User: The target is an ABM domain-containing protein from Lewinellaceae.

Target sequence: MLTVFSEHYLTPDGRLYFPTWTAELHRSLAKFDGFSKLEAVEDLERPERQLLWITFHDMESMLRWSSSCDHRRVMGLMEWKQLRKPYTQLLVPTVHSSRAPAQ

Starting nanobody, numbered sequentially: QVQLVESGGGSVQAGGSLRLSCAASGSISDLFLAAWFRQAPGKGREGVAVITRNGRSYDAVKGRFTISQDNAKNTLYLQMNSLKPEDTAMYYCAALDFGGGGGGGNYYDAKLYWGQGTQVTVSS

Model: All structures and binding outcomes here are computed from models of the complex, not measured.

User: What happens with tryptophan in place of the nanobody's Val50 in CDR2, plus asparagine in place of Leu96 and glutamate in place of Phe98 in CDR3?

Model: The starting nanobody has no reliable placement on the target, so its contacts are unknown. Predicted affinity falls. The mutant cannot be placed either, leaving the cause unclear.

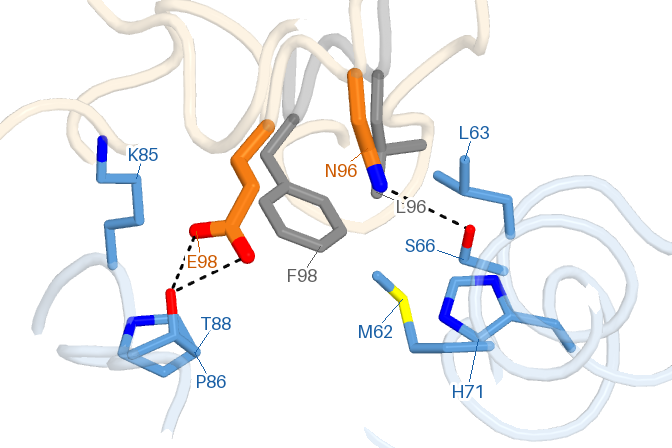
Asn96 and Glu98 with target Met62, Leu63 and Thr88; old side chains are gray, new ones orange and target residues blue. Here and below, any dashes link polar atoms that lie close in one sampled model; the text counts only contacts that most of the models share.

User: And tyrosine in place of Ala35, in CDR1?

Model: Ala35 has no known partner. The mutation is predicted to be damaging. The pose stays uncertain and offers no explanation.

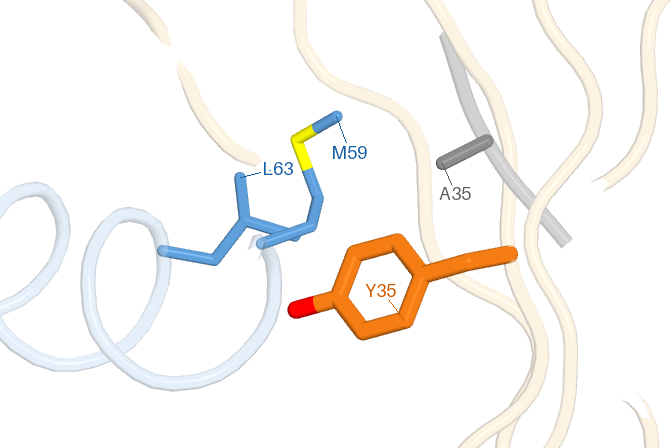
Tyrosine replacing Ala35, with target Met59 and Leu63.

User: What about valine in place of Ala34 in CDR1, with proline in place of Tyr107 and valine in place of Leu112 in CDR3?

Model: Their contacts are likewise unknown. The combination is predicted to be tolerated, with little change and still no settled pose. The starting sequence remains the running best.

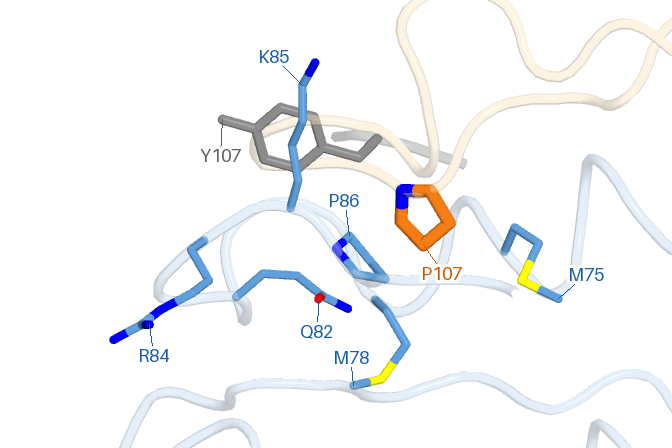
Proline replacing Tyr107, with target Gln82, Arg84 and Lys85.

User: How about lysine in place of Gly105, phenylalanine in place of Asp109 and leucine in place of Ala110, all in CDR3?

Model: None has an assignable contact beforehand. This mutant is predicted to bind more tightly and becomes the running best. A credible pose emerges: Lys105 lies against target Trp80, Phe109 meets Met75, and Leu110 grazes Ser66 and His71. Added nonpolar surface may anchor the loop, though no single mutation can be credited.

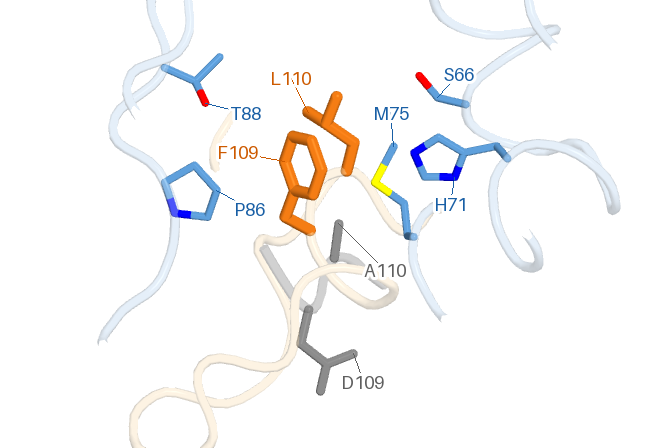
Phe109 and Leu110 with target Ser66, His71 and Met75, the old binder overlaid on the new pose.

User: What does arginine in place of Leu96 do?

Model: Leu96 rests on target Leu63. Arginine is predicted to diminish binding. The pose becomes unreliable again, probably because a charged group suits this greasy spot poorly.

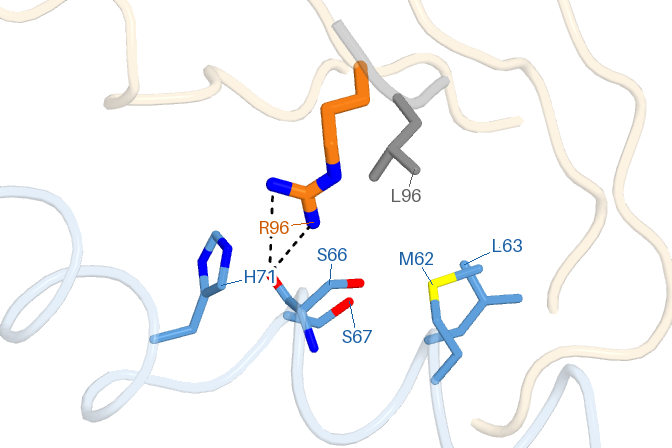
Arginine replacing Leu96, with target Met62 and Leu63.

User: And methionine in place of Leu33, in CDR1?

Model: Leu33 only brushes target Met59, Leu63 and Leu90. Predicted affinity is essentially unchanged, so leucine stays. Methionine sits more closely against Met59 and Leu90, but the nanobody's Leu112 loses target Leu63, perhaps cancelling the gain.

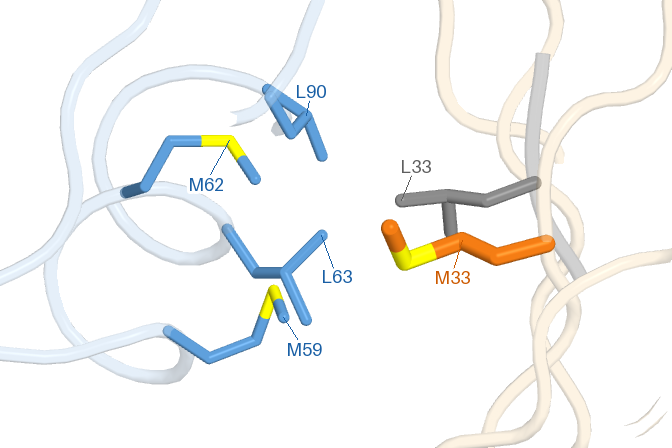
Methionine replacing Leu33, with target Met59, Leu63 and Leu90.

User: What about alanine in place of Leu112?

Model: Leu112 contacts Leu63 and Ser67 in a target helix. Predicted affinity rises sharply, and alanine joins the running best. It keeps those partners and adds target Ser66, including a hydrogen bond between their backbones. The nanobody's framework residues Phe37 and Arg45 now reach target Glu60, and its Phe109 reaches target Trp21. The smaller side chain probably lets the whole nanobody settle closer.

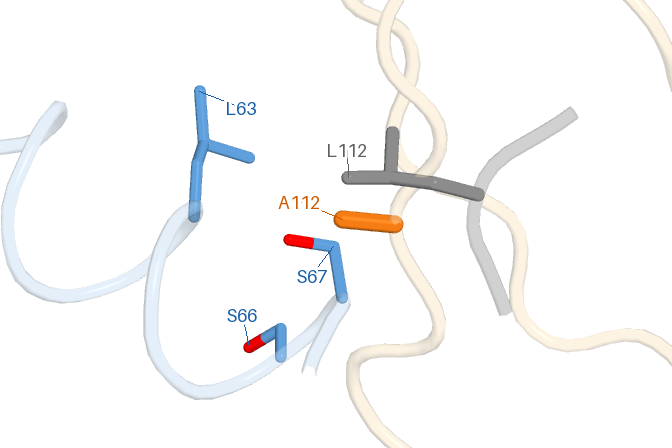
Alanine replacing Leu112, with target Leu63, Ser66 and Ser67.

User: Next, isoleucine in place of Asn106, in CDR3?

Model: Asn106 leans on target Glu79. The mutation is predicted to be advantageous and is carried forward. Isoleucine keeps Glu79 and also reaches Met75, whose nonpolar side chain likely suits it better than an amide.

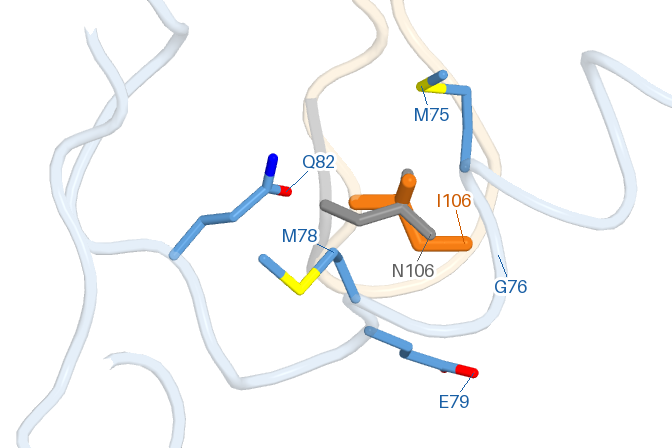
Isoleucine replacing Asn106, with target Met75 and Glu79.

User: How do asparagine in place of Tyr58 in CDR2, leucine in place of Phe98 and asparagine in place of Tyr108 in CDR3 fare?

Model: Tyr58 has no lasting partner, Phe98 covers target Thr88 and Leu90, and Tyr108 lies against target His71, Arg72 and Met75. The calculation disfavors the combination. Asn58 stays unengaged and Leu98 keeps the same partners, but Asn108 moves to target Lys85. Despite new hydrogen bonds elsewhere, the salt bridge from nanobody Arg45 to target Glu60 breaks. Losing the ring at 108 may contribute.

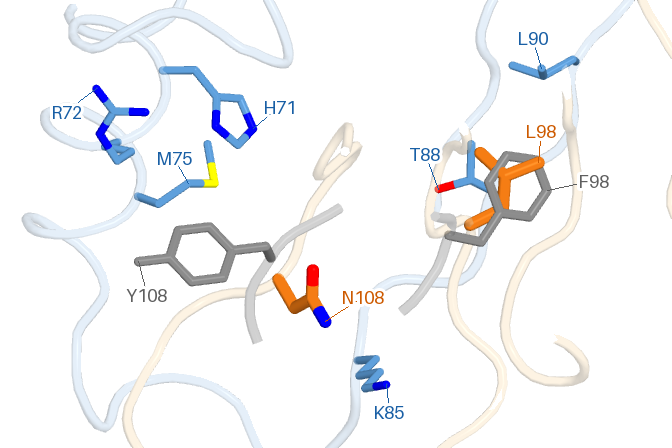
Asn108 and Leu98 with target His71, Met75, Lys85 and Leu90.

User: What about leucine in place of Phe32 in CDR1, arginine in place of Tyr107 and lysine in place of Phe109?

Model: Phe32 touches target Leu90. Tyr107 lies along the target's Gln82, Arg84 and Lys85, with a backbone hydrogen bond to Gln82. Phe109 nestles among target Ser6, His8, Trp21, Ile54, Met75 and Pro86. The mutant is predicted to bind far more weakly, and no dependable pose remains. Plausibly lysine fits the largely nonpolar pocket badly while arginine repels its positive neighbors, but the effects cannot be separated.

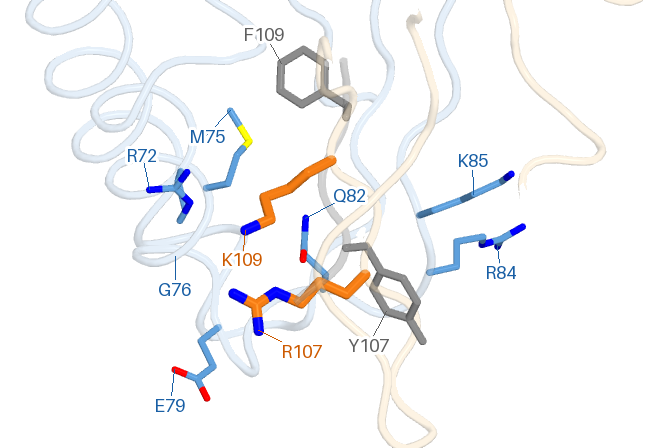
Lys109 and Arg107 with target Met75, Arg84 and Lys85, the mutant overlaid on the earlier pose.

User: And glycine in place of Leu96, histidine in place of Tyr108 and methionine in place of Tyr113, all in CDR3?

Model: Leu96 now contacts target Met62, Leu63 and Leu90. Tyr108 meets target His71, Arg72 and Met75, while Tyr113 skims Ser67. Predicted affinity falls steeply. Gly96 holds nothing steadily, His108 keeps only Met75, and Met113 still skims Ser67. Nanobody Asp30 and Arg45 lose their salt bridges to target Lys85 and Glu60. Reduced packing at 96 and 108 probably loosens the interface.

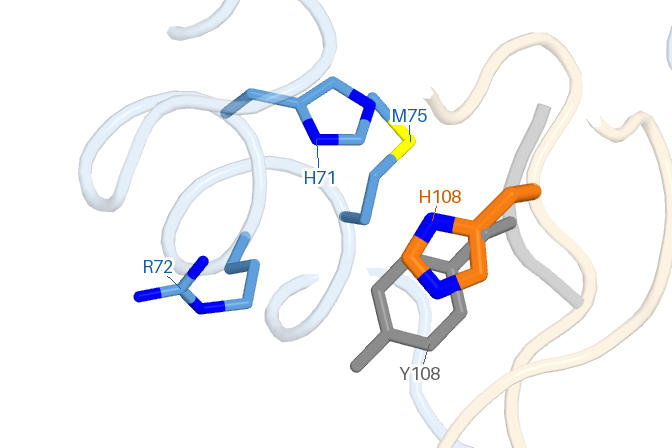
Histidine replacing Tyr108, with target His71, Arg72 and Met75.

User: What happens with lysine in place of Ile106, threonine in place of Leu110 and glutamine in place of Ala112?

Model: Ile106 touches target Met75 and Glu79. Leu110 rests on target Val4 and Met62, with a backbone hydrogen bond to His71. Ala112 hugs target Leu63, Ser66 and Ser67. The set is predicted to be severely damaging. The mutant cannot be placed with confidence; weaker nonpolar packing and renewed crowding at 112 are both possible causes.

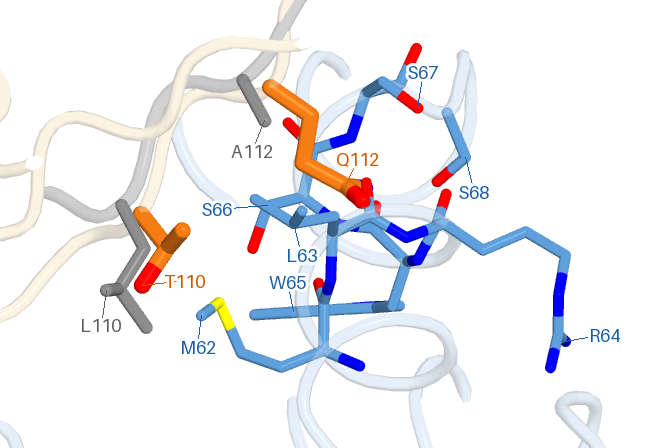
Thr110 and Gln112 with target Met62, Leu63 and Ser66, the mutant overlaid on the earlier pose.

User: How about isoleucine in place of Leu96, leucine in place of Tyr107 and aspartate in place of Tyr113?

Model: The originals contact, respectively, the target's Met62, Leu63 and Leu90, its Gln82, Arg84 and Lys85, and, faintly, its Ser67. The calculation strongly disfavors this mutant. Ile96 retains only Leu63, Leu107 grazes Met75, Met78 and Gln82, and Asp113 finds no stable partner. The pose shifts and both salt bridges break, which new packing elsewhere apparently cannot offset.

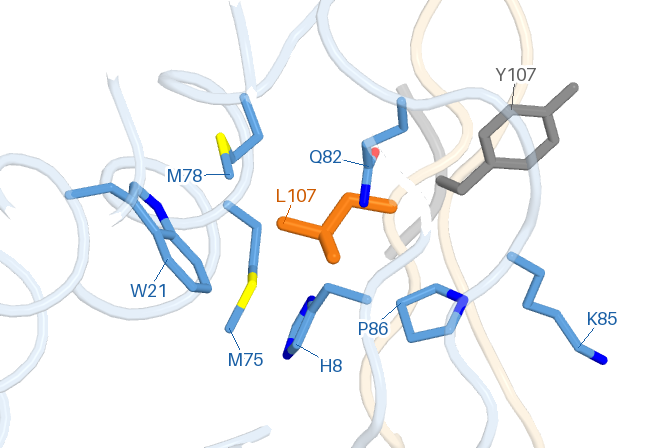
Leucine replacing Tyr107, with target Met75, Met78 and Gln82.

User: And isoleucine in place of Leu96 alone?

Model: Leucine spans target Met62, Leu63 and Leu90. Isoleucine is predicted to diminish binding. It misses Leu90, and both salt bridges again disappear. Since the two are isomers, shape probably matters here as well as greasiness.

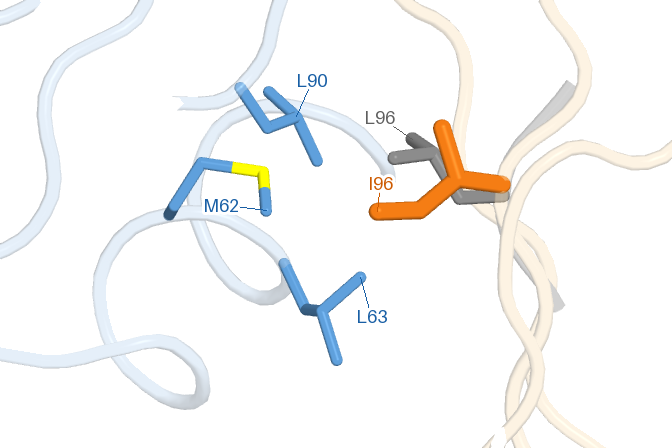
Isoleucine replacing Leu96, with target Met62, Leu63 and Leu90.

User: What does leucine in place of Lys105 do?

Model: Lys105 lies against target Trp80, and their backbones share a hydrogen bond. The mutant is predicted to bind more weakly. Leucine still touches Trp80, but that bond and nanobody Arg45's salt bridge are gone. Lysine's long, flexible chain may better allow the backbones to pair.

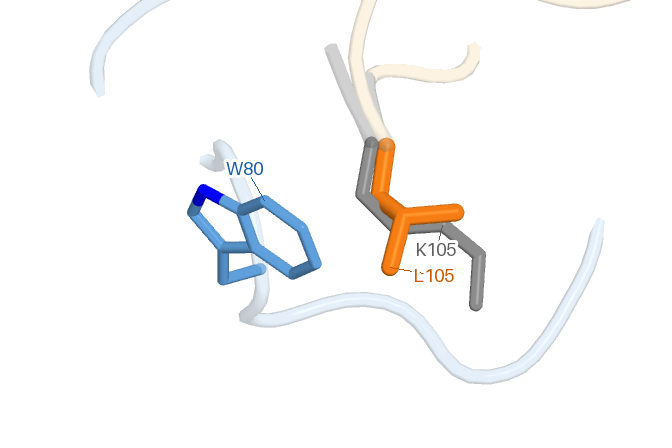
Leucine replacing Lys105, with target Trp80.

User: And methionine in place of Leu96?

Model: The partners at stake are again target Met62, Leu63 and Leu90. Predicted affinity falls. Methionine keeps Met62 and Leu90 but gives up Leu63, suggesting that leucine's fork spans this patch best.

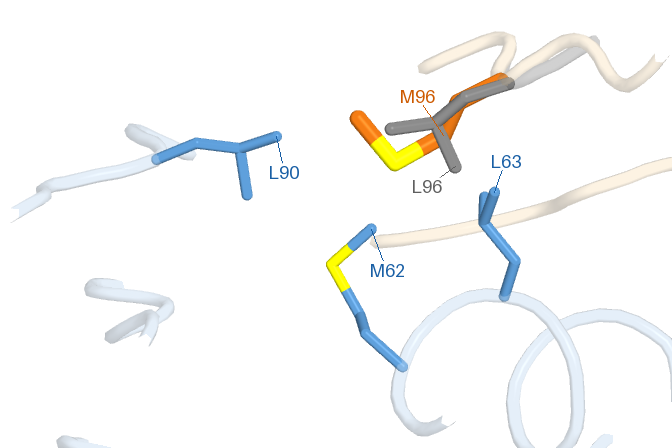
Methionine replacing Leu96, with target Met62, Leu63 and Leu90.

User: What about glutamine in place of Gly99, in CDR3?

Model: Gly99 makes only glancing contact with target Lys85. Glutamine is disfavored by the calculation. It finds no steady partner, and the pose moves. Some new contacts form, but nanobody Lys105 loses its hydrogen bond to target Trp80, and nanobody Tyr107 its packing against target Gln82 and Arg84. Glycine may permit a loop shape that larger residues hinder.

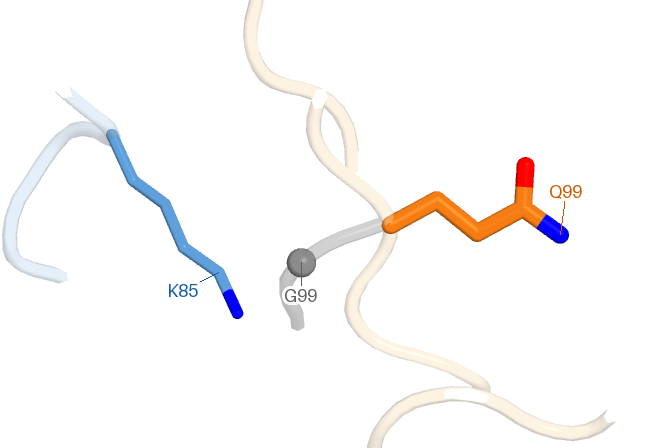
Glutamine replacing Gly99, with target Lys85.

User: And lysine in place of Gly99?

Model: The running best still has glycine brushing target Lys85. Lysine is predicted to diminish binding greatly. It too lacks a lasting partner and shifts the pose: nanobody Lys105 leaves target Trp80, whose backbone pairs with nanobody Ile106 instead. This fits a need for glycine, with repulsion from Lys85 possibly adding to the cost.

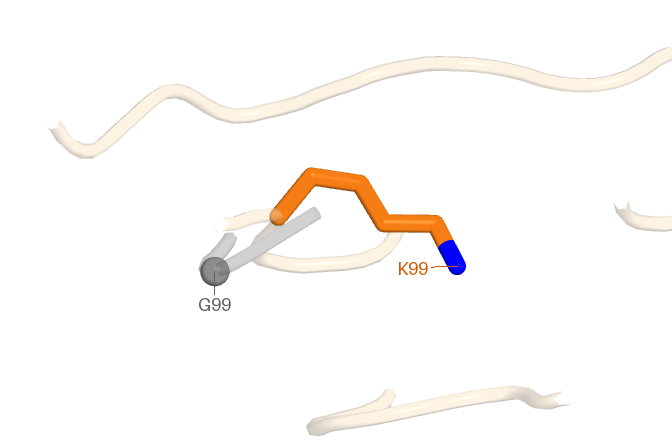
Lysine replacing Gly99, the old binder overlaid on the new pose, with no target residue near enough to draw.

User: How does glutamate in place of Leu110 fare?

Model: Leu110 sits against target Val4 and Met62, with a backbone hydrogen bond to His71. The mutation is predicted to be highly damaging. Glutamate keeps that bond and adds others to Ser66 and His71, but abandons Val4 and Met62. Nanobody Asp30 also loses its salt bridge. The added hydrogen bonds probably cannot repay the lost nonpolar packing.

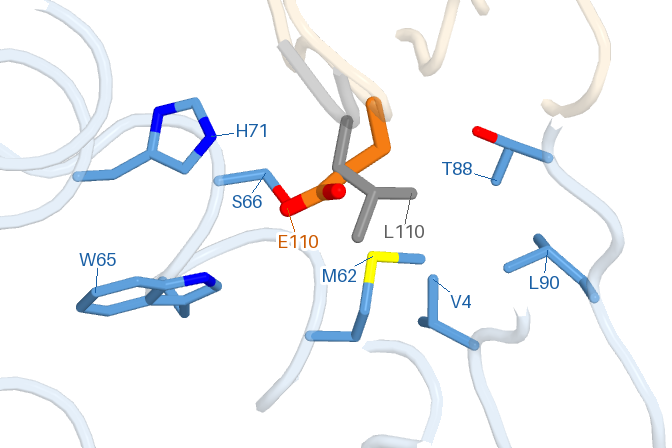
Glutamate replacing Leu110, with target Val4, Met62, Ser66 and His71.

User: Which design is best overall, and what does this target want?

Model: The best carries Lys105, Ile106, Phe109, Leu110 and Ala112. It has a confidently modeled interface and is predicted to bind far more tightly than the start.

Final sequence: QVQLVESGGGSVQAGGSLRLSCAASGSISDLFLAAWFRQAPGKGREGVAVITRNGRSYDAVKGRFTISQDNAKNTLYLQMNSLKPEDTAMYYCAALDFGGGGGGKIYYFLKAYWGQGTQVTVSS

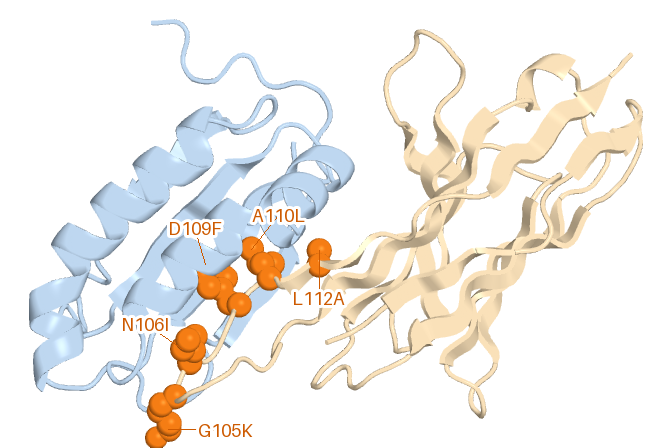
The final complex, with the target pale blue, the nanobody pale orange and mutated side chains as orange spheres.

The predictions favor a CDR3 that fits nonpolar side chains closely to the target: Leu96 across target Met62, Leu63 and Leu90, Ile106 on Met75, and Leu110 on Val4 and Met62. They favor a small residue at 112, pairing backbones with target Ser66, along with glycine at 99 and lysine at 105 beside target Trp80. Phe109 in the target's Trp21 pocket and the tyrosines at 107 and 108 also look important, though they change only alongside other mutations. Nanobody Asp30 and Arg45 add salt bridges to target Lys85 and Glu60, which weaker mutants often lose.

The predictions argue against charge at 96 or 110, bulk at 99 or 112, and even conservative replacements for Leu96.